# Nanobody design against the extradiol ring-cleavage dioxygenase LigAB LigA subunit domain-containing protein from Pseudomonadota

Target sequence: MAVGAKRYQELVYLCDSAMREHYIARARAAEDPTDASISELSAAEIALIDCQDYDLFQKRLMQWGLSENELSVLRLQAIESGGGSLEEVVRFHEIRD

Starting nanobody, numbered sequentially along the chain like the target: QVQLVETGGGSVQAGDSLTLSCAASERLDSFDYLGWYRQVPGKEREPVAALRYSTGRTNYADSVEGRFTISRDNAKNTMYLRMSSLKPEDTAVYYCAAIYRLPSGRYYQYWGQGTQVTVSS

In silico complex, binder last:
Amino acid sequence: MAVGAKRYQELVYLCDSAMREHYIARARAAEDPTDASISELSAAEIALIDCQDYDLFQKRLMQWGLSENELSVLRLQAIESGGGSLEEVVRFHEIRD
Amino acid sequence: QVQLVETGGGSVQAGDSLTLSCAASERLDSFDYLGWYRQVPGKEREPVAALRYSTGRTNYADSVEGRFTISRDNAKNTMYLRMSSLKPEDTAVYYCAAIYRLPSGRYYQYWGQGTQVTVSS
């Protein structure tokens, strides 16, 4: 279960990001349909596959006995640590570069 | 930059099978998502198949579910689209795509030049 919590939080973050980016890309393509905006929408549509992984893993965790309250805590932590995760990515790139 | 080159397109009869290949100039594990699109003249481009590299999860457009399969060969840096039970409405230009997620959360996409698939009745 503890190993699965980190994976669940990663999937929450990826799906939330994918849904947000898809909404934005769709709005851009609707307002200004160019090759670039349609291409961004196409990429965002493909990336929604991350929400399938999230949904399947959530169902498995519930089958393993996690409550909706426990899942809600993990989702909140994933959203908050997304900024921390982004910070780690930035530091990683700074070190490499 | 990353180069993607599609091959395998052509003209076939309804009911036939065809496999498209997409060779990449970089390792496929550099990307977060792999995919195929198609476009019929006068219509909007549509995603056909997607693969999440890290999990191997695949997803397909409803119109091709059960007939098309996306796959990859990491040793050859090549992704594939195996198309079976082809129908005239599958006639389109097919594009492969390799996508990665930027730190900002937006996506950067490479795609190939496209390859024509024509399915006759």

All structures and binding changes here are computational predictions that no measurement has confirmed.

## 1. Y100N/Q109L

Owing to Y100N/Q109L, the complex is predicted to strengthen relative to the starting design. Both mutations lie in the binder's CDR3. Gln109 hydrogen-bonds to target Ser39 and rests against Ala43, whereas Leu109 gives up the bond and covers Ser42 and Ala43. The binder's framework Trp111 now bonds to Ser39 and touches Ser42, and its Arg106 lies closer against target Glu40.

Leucine plausibly suits this patch of small helical residues, with Trp111 supplying the polar partner for Ser39. Position 100 has no steady target contact as either residue, though an indirect effect remains possible. Both mutations are carried forward as the running best.

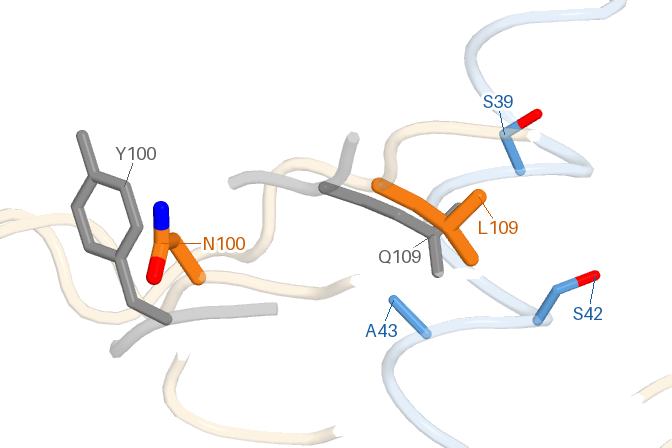
Y100N/Q109L near target Ser39, Ser42 and Ala43, with old side chains in gray, new ones in orange and target residues in blue. In every panel, a dashed line is a polar contact in that particular model; some don't hold up in repeat predictions, and the text doesn't count them.

## 2. R106P/Y107D

The R106P/Y107D mutant should bind the target far less tightly than the running best. In the binder's CDR3, Arg106 forms a salt bridge with target Glu40, despite lying near the like-charged Arg28, and Tyr107 spreads over target Glu21, Ala43, Ala44 and Ala47.

The mutant cannot be placed reliably on the target, so its contacts are unknown. Proline removes the charge and restricts the backbone, while aspartate would bring a negative charge to a mostly nonpolar patch beside a glutamate. Either could account for the loss, and neither is kept.

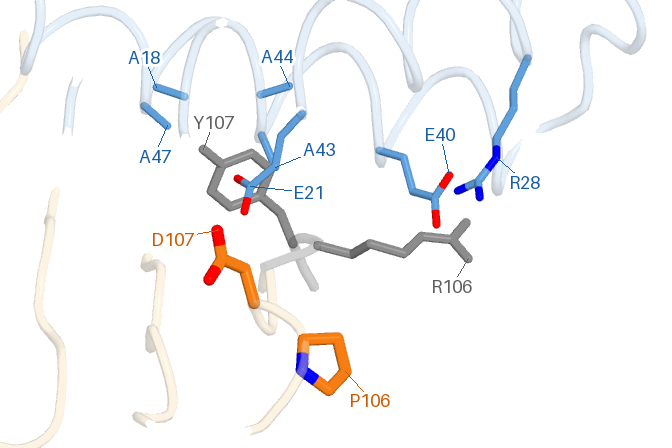
R106P/Y107D with target Glu21, Arg28, Glu40, Ala43, Ala44 and Ala47.

## 3. R57K/Y107L

For the R57K/Y107L mutant, predicted binding to the target deteriorates sharply. In CDR2, the binder's Lys57 preserves the salt bridge that Arg57 makes with target Asp53 but loses its contact with Ile49 and Gln52. The binder's Leu107 still touches target Glu21, Ala43 and Ala44, yet falls short of the tyrosine's reach to Ala47.

Elsewhere, binder Arg101 trades its hydrogen bond to target Ser17 for a salt bridge with Glu21, binder Arg106 packs less closely against Arg28 and Glu40, and the backbone of binder Thr58 bonds to Gln52. The new polar links apparently do not repay the lost packing. The running best stands.

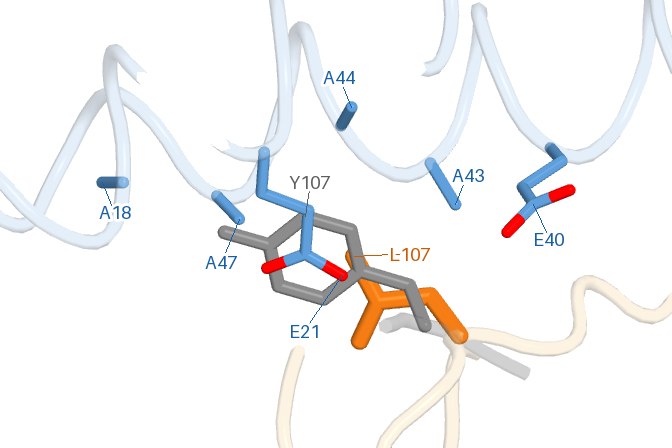
Y107L beside target Glu21, Ala43, Ala44 and Ala47.

## 4. Y33W/R106L

The predicted outcome of Y33W/R106L for engagement of the target is a large loss. The binder's Tyr33, in CDR1, lies against target Ile46, Ala47, Ile49 and Asp50 and hydrogen-bonds to that aspartate. Tryptophan is bulkier and lacks the hydroxyl, while leucine at binder position 106 cannot form a salt bridge with target Glu40. No dependable binding mode emerges to tell these costs apart, and both mutations are dropped.

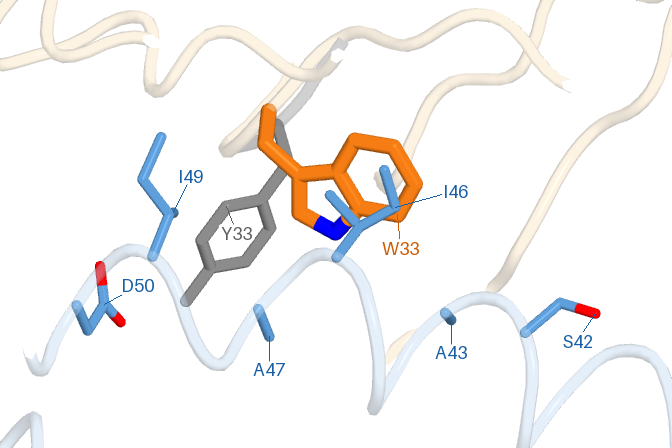
Y33W laid onto the earlier design's pose, with target Ile46, Ala47, Ile49 and Asp50.

## 5. G35W/R106Y

Owing to G35W/R106Y, the complex is expected to weaken greatly. The binder's Gly35, in CDR1, only grazes target Ile46, and a tryptophan may not fit where there was no side chain at all. Tyrosine at binder position 106 again removes the charge that pairs with target Glu40. Both explanations are inferences, since the mutant's placement is uncertain. The running best is unchanged.

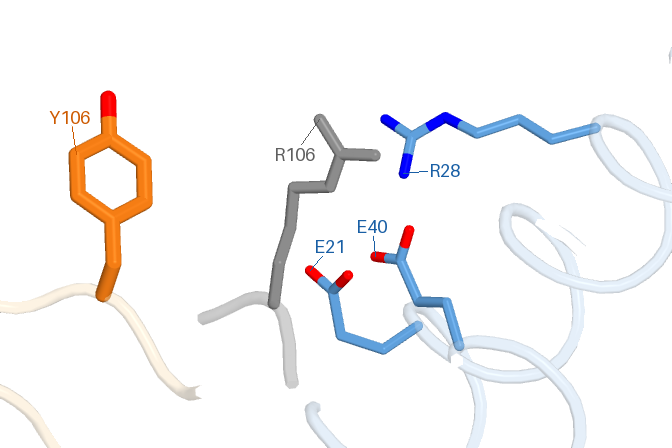
R106Y superimposed on the earlier design's pose, near target Glu21, Arg28 and Glu40.

## 6. Y33N/L34I

The Y33N/L34I mutant should bind much more weakly than the running best. Asparagine at binder position 33 can still make hydrogen bonds, but it is probably too short to reproduce the tyrosine's coverage from target Ile46 to Asp50. The binder's neighboring Leu34 hardly meets Ile46, so any effect of isoleucine there would more likely act through the nanobody's own packing. The model finds no convincing complex, and the pair is discarded.

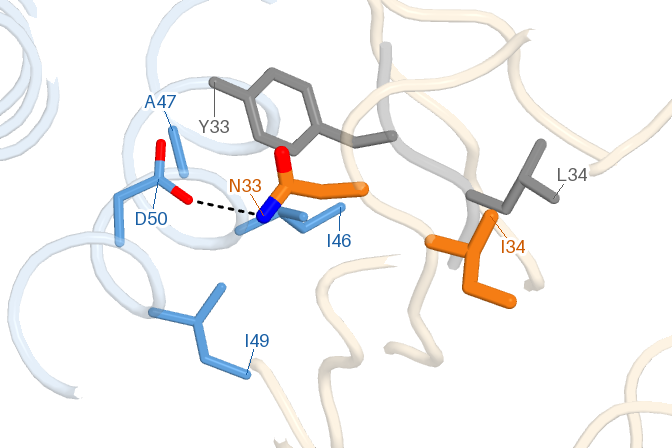
Y33N/L34I with target Ile46, Ala47, Ile49 and Asp50.

## 7. G35F/R52H

For the G35F/R52H mutant, binding to the target probably deteriorates severely. The binder's Arg52, in CDR2, runs along target Ile49 and forms a salt bridge with Asp50. Histidine is shorter, more rigid and mostly neutral. Phenylalanine at binder position 35 puts another large ring near target Ile46, so crowding could explain both this mutant and the one with G35W. With no reliable pose, the share of each mutation is unknown, and neither is retained.

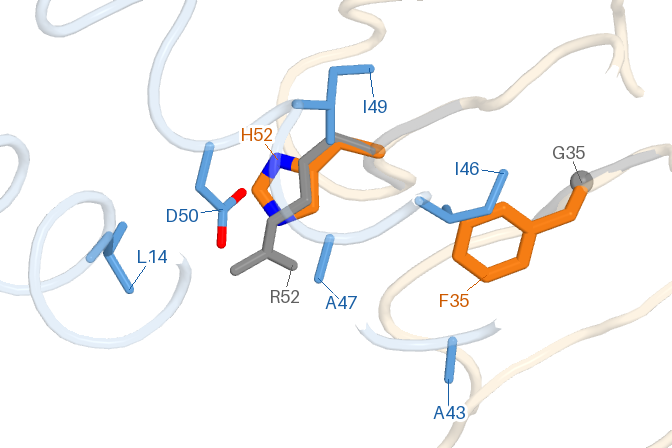
G35F/R52H overlaid on the earlier design's pose, with target Ala43, Ile46, Ile49 and Asp50.

## 8. D29S/L109E

The computed outcome of D29S/L109E for engagement of the target is a loss. Binder position 29, in CDR1, makes no lasting target contact before or after. The binder's Glu109 keeps the leucine's contact with target Ala43 but shifts from Ser42 to Ser39, and binder Arg106 loses its packing against Arg28 and Glu40.

A carboxylate is probably a poor replacement for leucine over small, uncharged residues, especially with the target's Glu40 nearby. This makes L109E the likelier cause, although it is not tested alone. The running best holds.

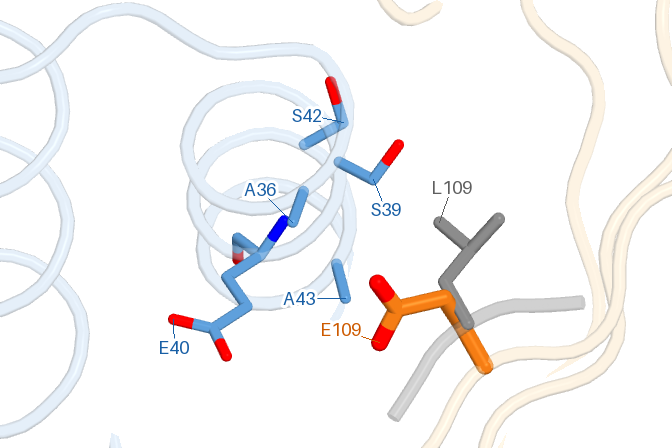
L109E near target Ser39, Glu40, Ser42 and Ala43.

## 9. R52M/Y107F

Owing to R52M/Y107F, the modelled complex weakens drastically. Methionine at binder position 52 retains much of the arginine's length but offers target Asp50 neither a charge nor a hydrogen-bond donor. Phenylalanine at binder position 107 keeps the ring that covers the target's alanines and loses only the hydroxyl. Tyr107 shows no hydrogen bond to the target, so its contacts suggest no clear cost for that change. The mutant has no well-defined pose and is set aside.

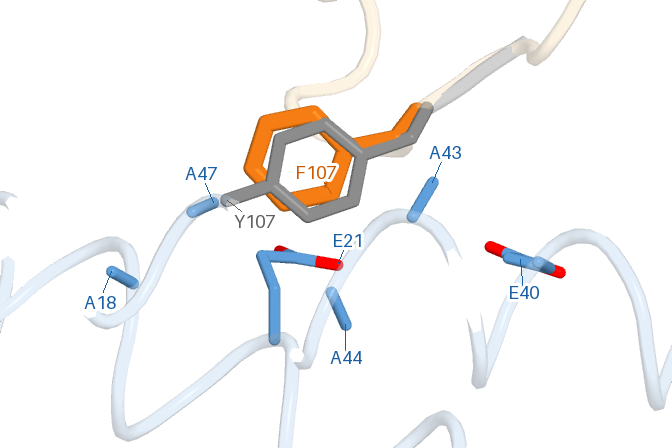
Y107F among target Glu21, Ala43, Ala44 and Ala47.

## 10. R57K/G105A

The R57K/G105A mutant should hold the target far less tightly than the running best, and its binding mode is unresolved. The binder's Arg57 lies across target Ile49 and Gln52 while pairing with Asp53. Lysine loses that packing in mutant 3 and may do so here. The binder's Gly105, in CDR3, just brushes target Glu21, and alanine could alter the loop's shape. The original contacts do not readily explain so large a drop from such modest changes. Neither goes forward.

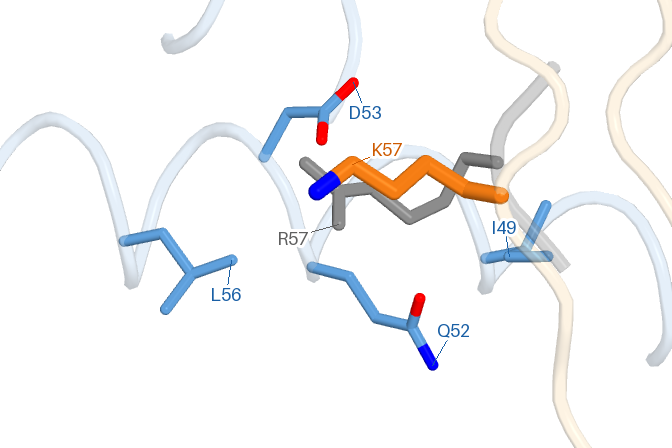
R57K with target Ile49, Gln52, Asp53 and Leu56.

## 11. R101G/S104Y

For the R101G/S104Y mutant, binding to the target is expected to deteriorate greatly. The binder's Arg101 reaches from CDR3 to hydrogen-bond with target Ser17, which a glycine cannot do with no side chain. The binder's Ser104 has only a marginal contact with target Glu21, and tyrosine adds considerable bulk there. A lost anchor, a looser loop or crowding could each contribute, but no trustworthy pose is available to decide. The running best remains.

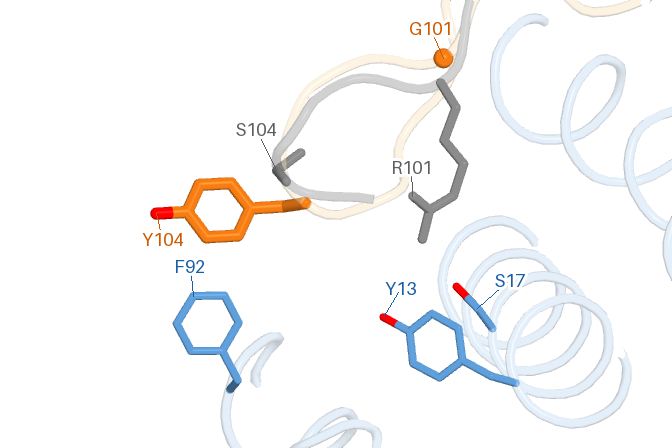
R101G/S104Y with target Tyr13, Ser17 and Phe92.

## 12. L34V/R106H

The predicted outcome of L34V/R106H for engagement of the target is a heavy loss, with no settled placement of the binder. Valine shortens binder residue 34, which is only in slight contact with target Ile46. Histidine at binder position 106 lacks the arginine's reach and dependable charge toward target Glu40.

Proline, leucine, tyrosine and histidine at 106 have now all accompanied large predicted losses. Each comes with a second mutation, but the pattern suggests that pairing with Glu40 is worth the proximity to target Arg28. Both mutations are left behind.

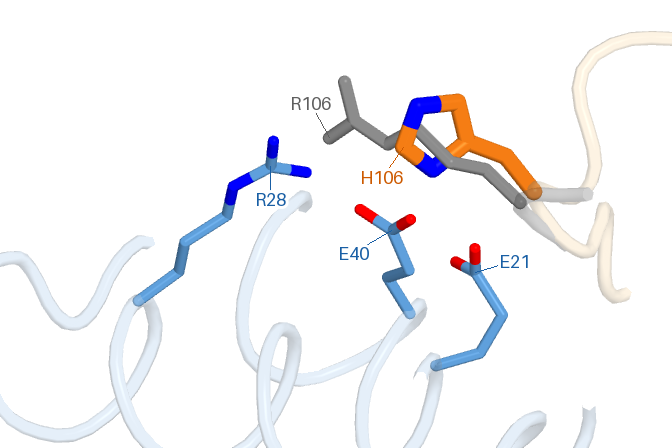
R106H beside target Glu21, Arg28 and Glu40.

## 13. Y33P/G105S

Owing to Y33P/G105S, the complex is predicted to become far weaker. Proline at binder position 33 removes both the aromatic surface against target Ile46, Ala47 and Ile49 and the hydrogen bond to Asp50, and it may distort CDR1. Serine at binder position 105 adds a small polar group near target Glu21. The mutant cannot be positioned with confidence. Tyr33 is the stronger suspect, given the results with tryptophan and asparagine, and the running best stays.

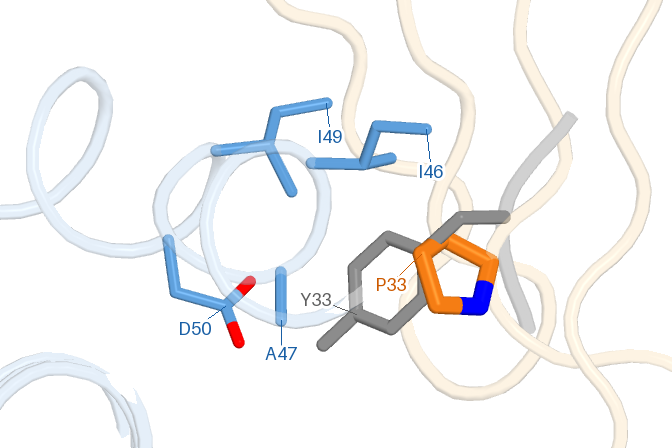
Y33P with target Ile46, Ala47, Ile49 and Asp50.

## 14. D29S/T55S

The D29S/T55S mutant should bind the target more tightly than the running best. In that design, the binder's Thr55, in CDR2, only skims target Asp53, whereas Ser55 hydrogen-bonds to it. Removing the methyl group may let the hydroxyl turn more freely toward the carboxylate. Binder Arg106 loses some packing against target Glu40 but keeps the salt bridge.

The binder's Ser29 again has no steady target contact, although removing a negative charge could help against this acidic surface. The two effects are not separated, and both mutations join Y100N/Q109L in the new running best.

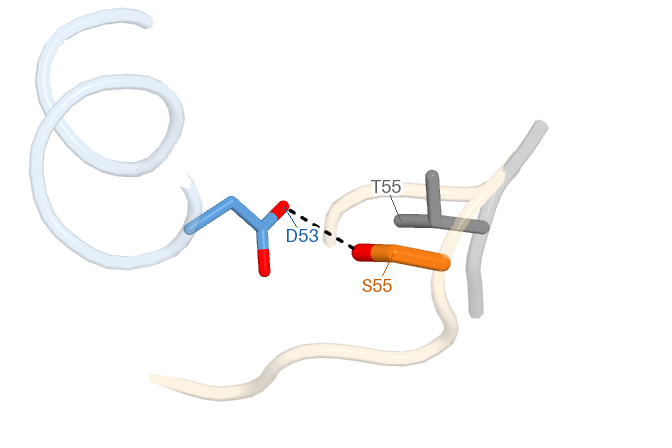
T55S next to target Asp53.

## 15. Y108K/L109Y

For the Y108K/L109Y mutant, binding to the target probably deteriorates by a wide margin. Binder position 108, in CDR3, has no stable target contact as tyrosine or lysine. The binder's Tyr109 leaves the leucine's contact with target Ser42, lies against Ser39, Glu40 and Ala43, and hydrogen-bonds to the backbone of Ala36.

Binder Arg45 and Trp111 gain contacts with target Ser39 and binder Arg106 gains a salt bridge with Glu21, while binder Arg57 loses touch with Leu56. These mostly added contacts do not explain the loss. Tyr108 may support the loop's shape, or the larger residue at 109 may shift the binder. The mutant is not carried forward.

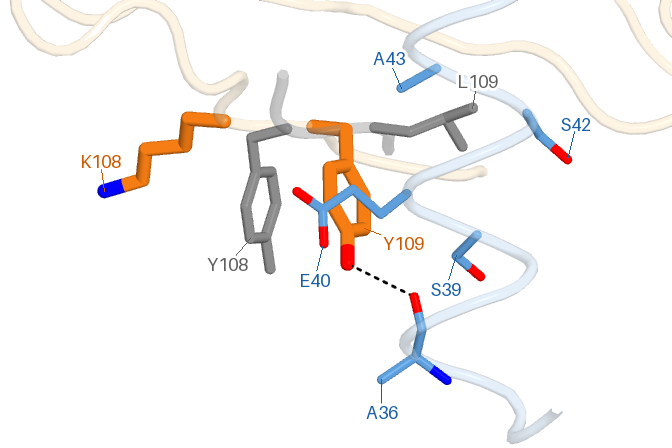
Y108K/L109Y near target Ala36, Ser39, Glu40, Ser42 and Ala43.

## 16. R52Q/I99V

The predicted outcome of R52Q/I99V for engagement of the target is essentially no change. The binder's Gln52 stays against target Ile49 and replaces the arginine's salt bridge to Asp50 with a hydrogen bond. In CDR3, binder Val99 touches target Ala43 and Ile46 just as isoleucine does. Binder Tyr37 gains a hydrogen bond to target Glu45, and binder Ala50 loses contact with Ile46.

A positive charge at 52 therefore seems dispensable. Compared with histidine and methionine, glutamine may be tolerated because it combines a flexible chain with a donor that reaches Asp50. With no clear gain, the running best keeps Arg52 and Ile99.

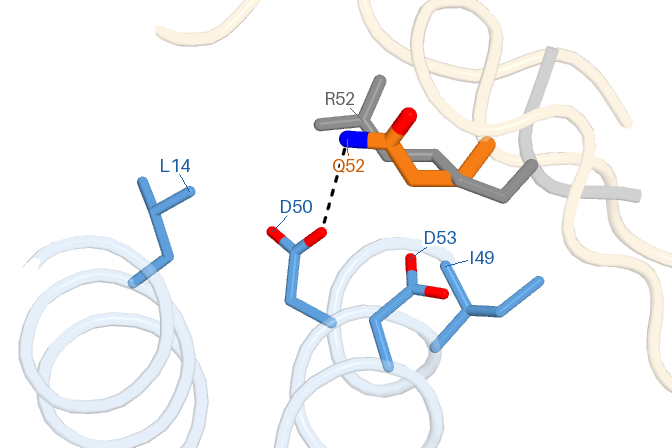
R52Q with target Ile49, Asp50 and Asp53.

## 17. A50P/N59G

Owing to A50P/N59G, the complex is expected to weaken. In CDR2, the binder's Pro50 extends the alanine's contact with target Ile46 to include Ile49. The binder's Asn59 rests on target Ile49 and hydrogen-bonds to Gln52, while Gly59 scarcely reaches either. Binder Arg52 also shifts its packing from Ile49 to Asp50.

The proline's added contact may not offset the missing side chain at 59, and both substitutions could unsettle the backbone. Neither is adopted.

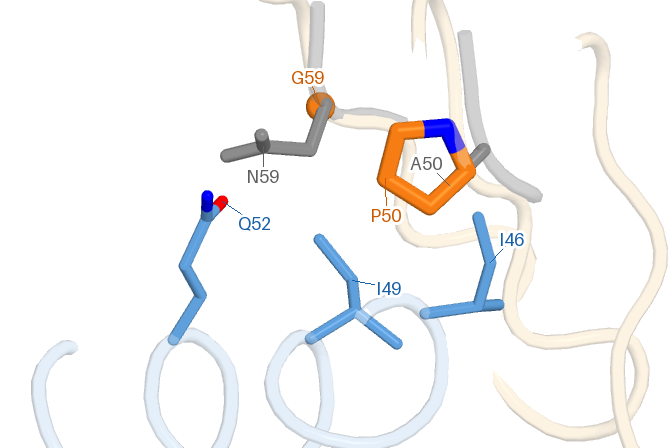
A50P/N59G with target Ile46, Ile49 and Gln52.

## 18. N59S/G105L

The N59S/G105L mutant should bind the target less tightly than the running best. The binder's Ser59 preserves both the asparagine's contact with target Ile49 and its bond to Gln52. The binder's Leu105 presses against target Glu21, which glycine only brushes.

Binder Arg52 and Arg106 pack more closely against target Asp50 and Glu40, respectively. However, binder Arg101 loses its hydrogen bonds to Tyr13 and Ser17, and binder Arg57 loses Leu56. The leucine may displace the part of CDR3 that carries Arg101, though the pairing leaves this unproven. The running best is retained.

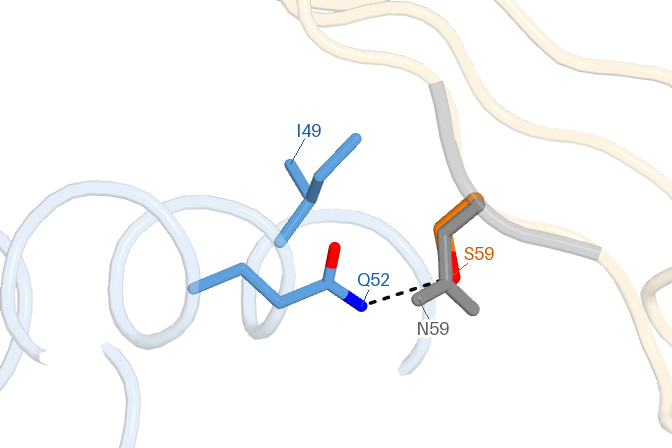
N59S beside target Ile49 and Gln52.

## 19. R52Y/Y107F

For the R52Y/Y107F mutant, modelled binding to the target deteriorates steeply, and no credible pose remains. Tyrosine at binder position 52 has a hydrogen-bond donor, but its rigid ring may be unable to lie along target Ile49 and meet Asp50 as arginine and glutamine do. Phe107 again removes the hydroxyl from the binder's ring over target Glu21 and the alanines. Both mutants containing Y107F also change Arg52, so the hydroxyl's importance remains open. Neither mutation is kept.

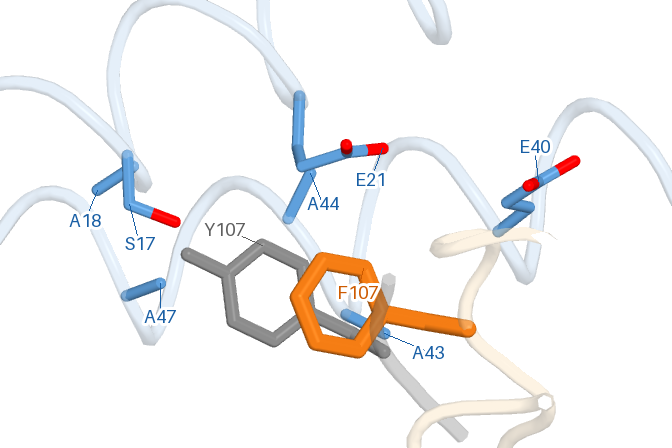
Y107F with target Glu21, Ala43, Ala44 and Ala47.

## The best design and what the target favors

Mutant 14, carrying D29S/T55S/Y100N/Q109L, is the best design overall. It is predicted to bind far better than the starting nanobody, with moderate confidence in the modelled interface.

Final sequence: QVQLVETGGGSVQAGDSLTLSCAASERLSSFDYLGWYRQVPGKEREPVAALRYSSGRTNYADSVEGRFTISRDNAKNTMYLRMSSLKPEDTAVYYCAAINRLPSGRYYLYWGQGTQVTVSS

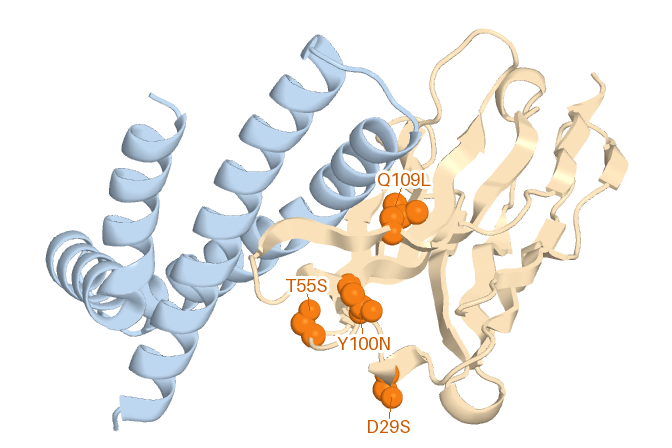
The whole final complex, with the target in pale blue, the binder in pale orange and the side chains that differ from the start as orange spheres.

The predictions favor a binder that covers the nonpolar helical face around target Ala43, Ile46, Ala47 and Ile49. The binder's Tyr33 and Tyr107 supply broad rings here, supported by Tyr37, Ala50 and Ile99, where valine also appears tolerated. Over target Ser42 and Ala43, leucine at binder position 109 is the preferred residue among those tried, with Trp111 bonding to Ser39.

Around this face, the predictions favor side chains that reach the target's polar groups. Target Asp50 takes a hydrogen bond from binder Tyr33 and a long, flexible donor at 52, either arginine or glutamine. Target Asp53 pairs with binder Arg57 and Ser55, and target Gln52 with a small polar residue at 59. In CDR3, Arg106 meets target Glu40, and Arg101 bonds to target Tyr13 and Ser17.

The predictions disfavor replacing binder Tyr33, Arg101, Arg106 or Tyr107, substituting lysine for Arg57, putting rings at 35 or 52, adding a side chain at 105, and placing acids at 107 or 109. Every mutant changes two positions, so these preferences are inferred, and they are firmest where several different replacements agree.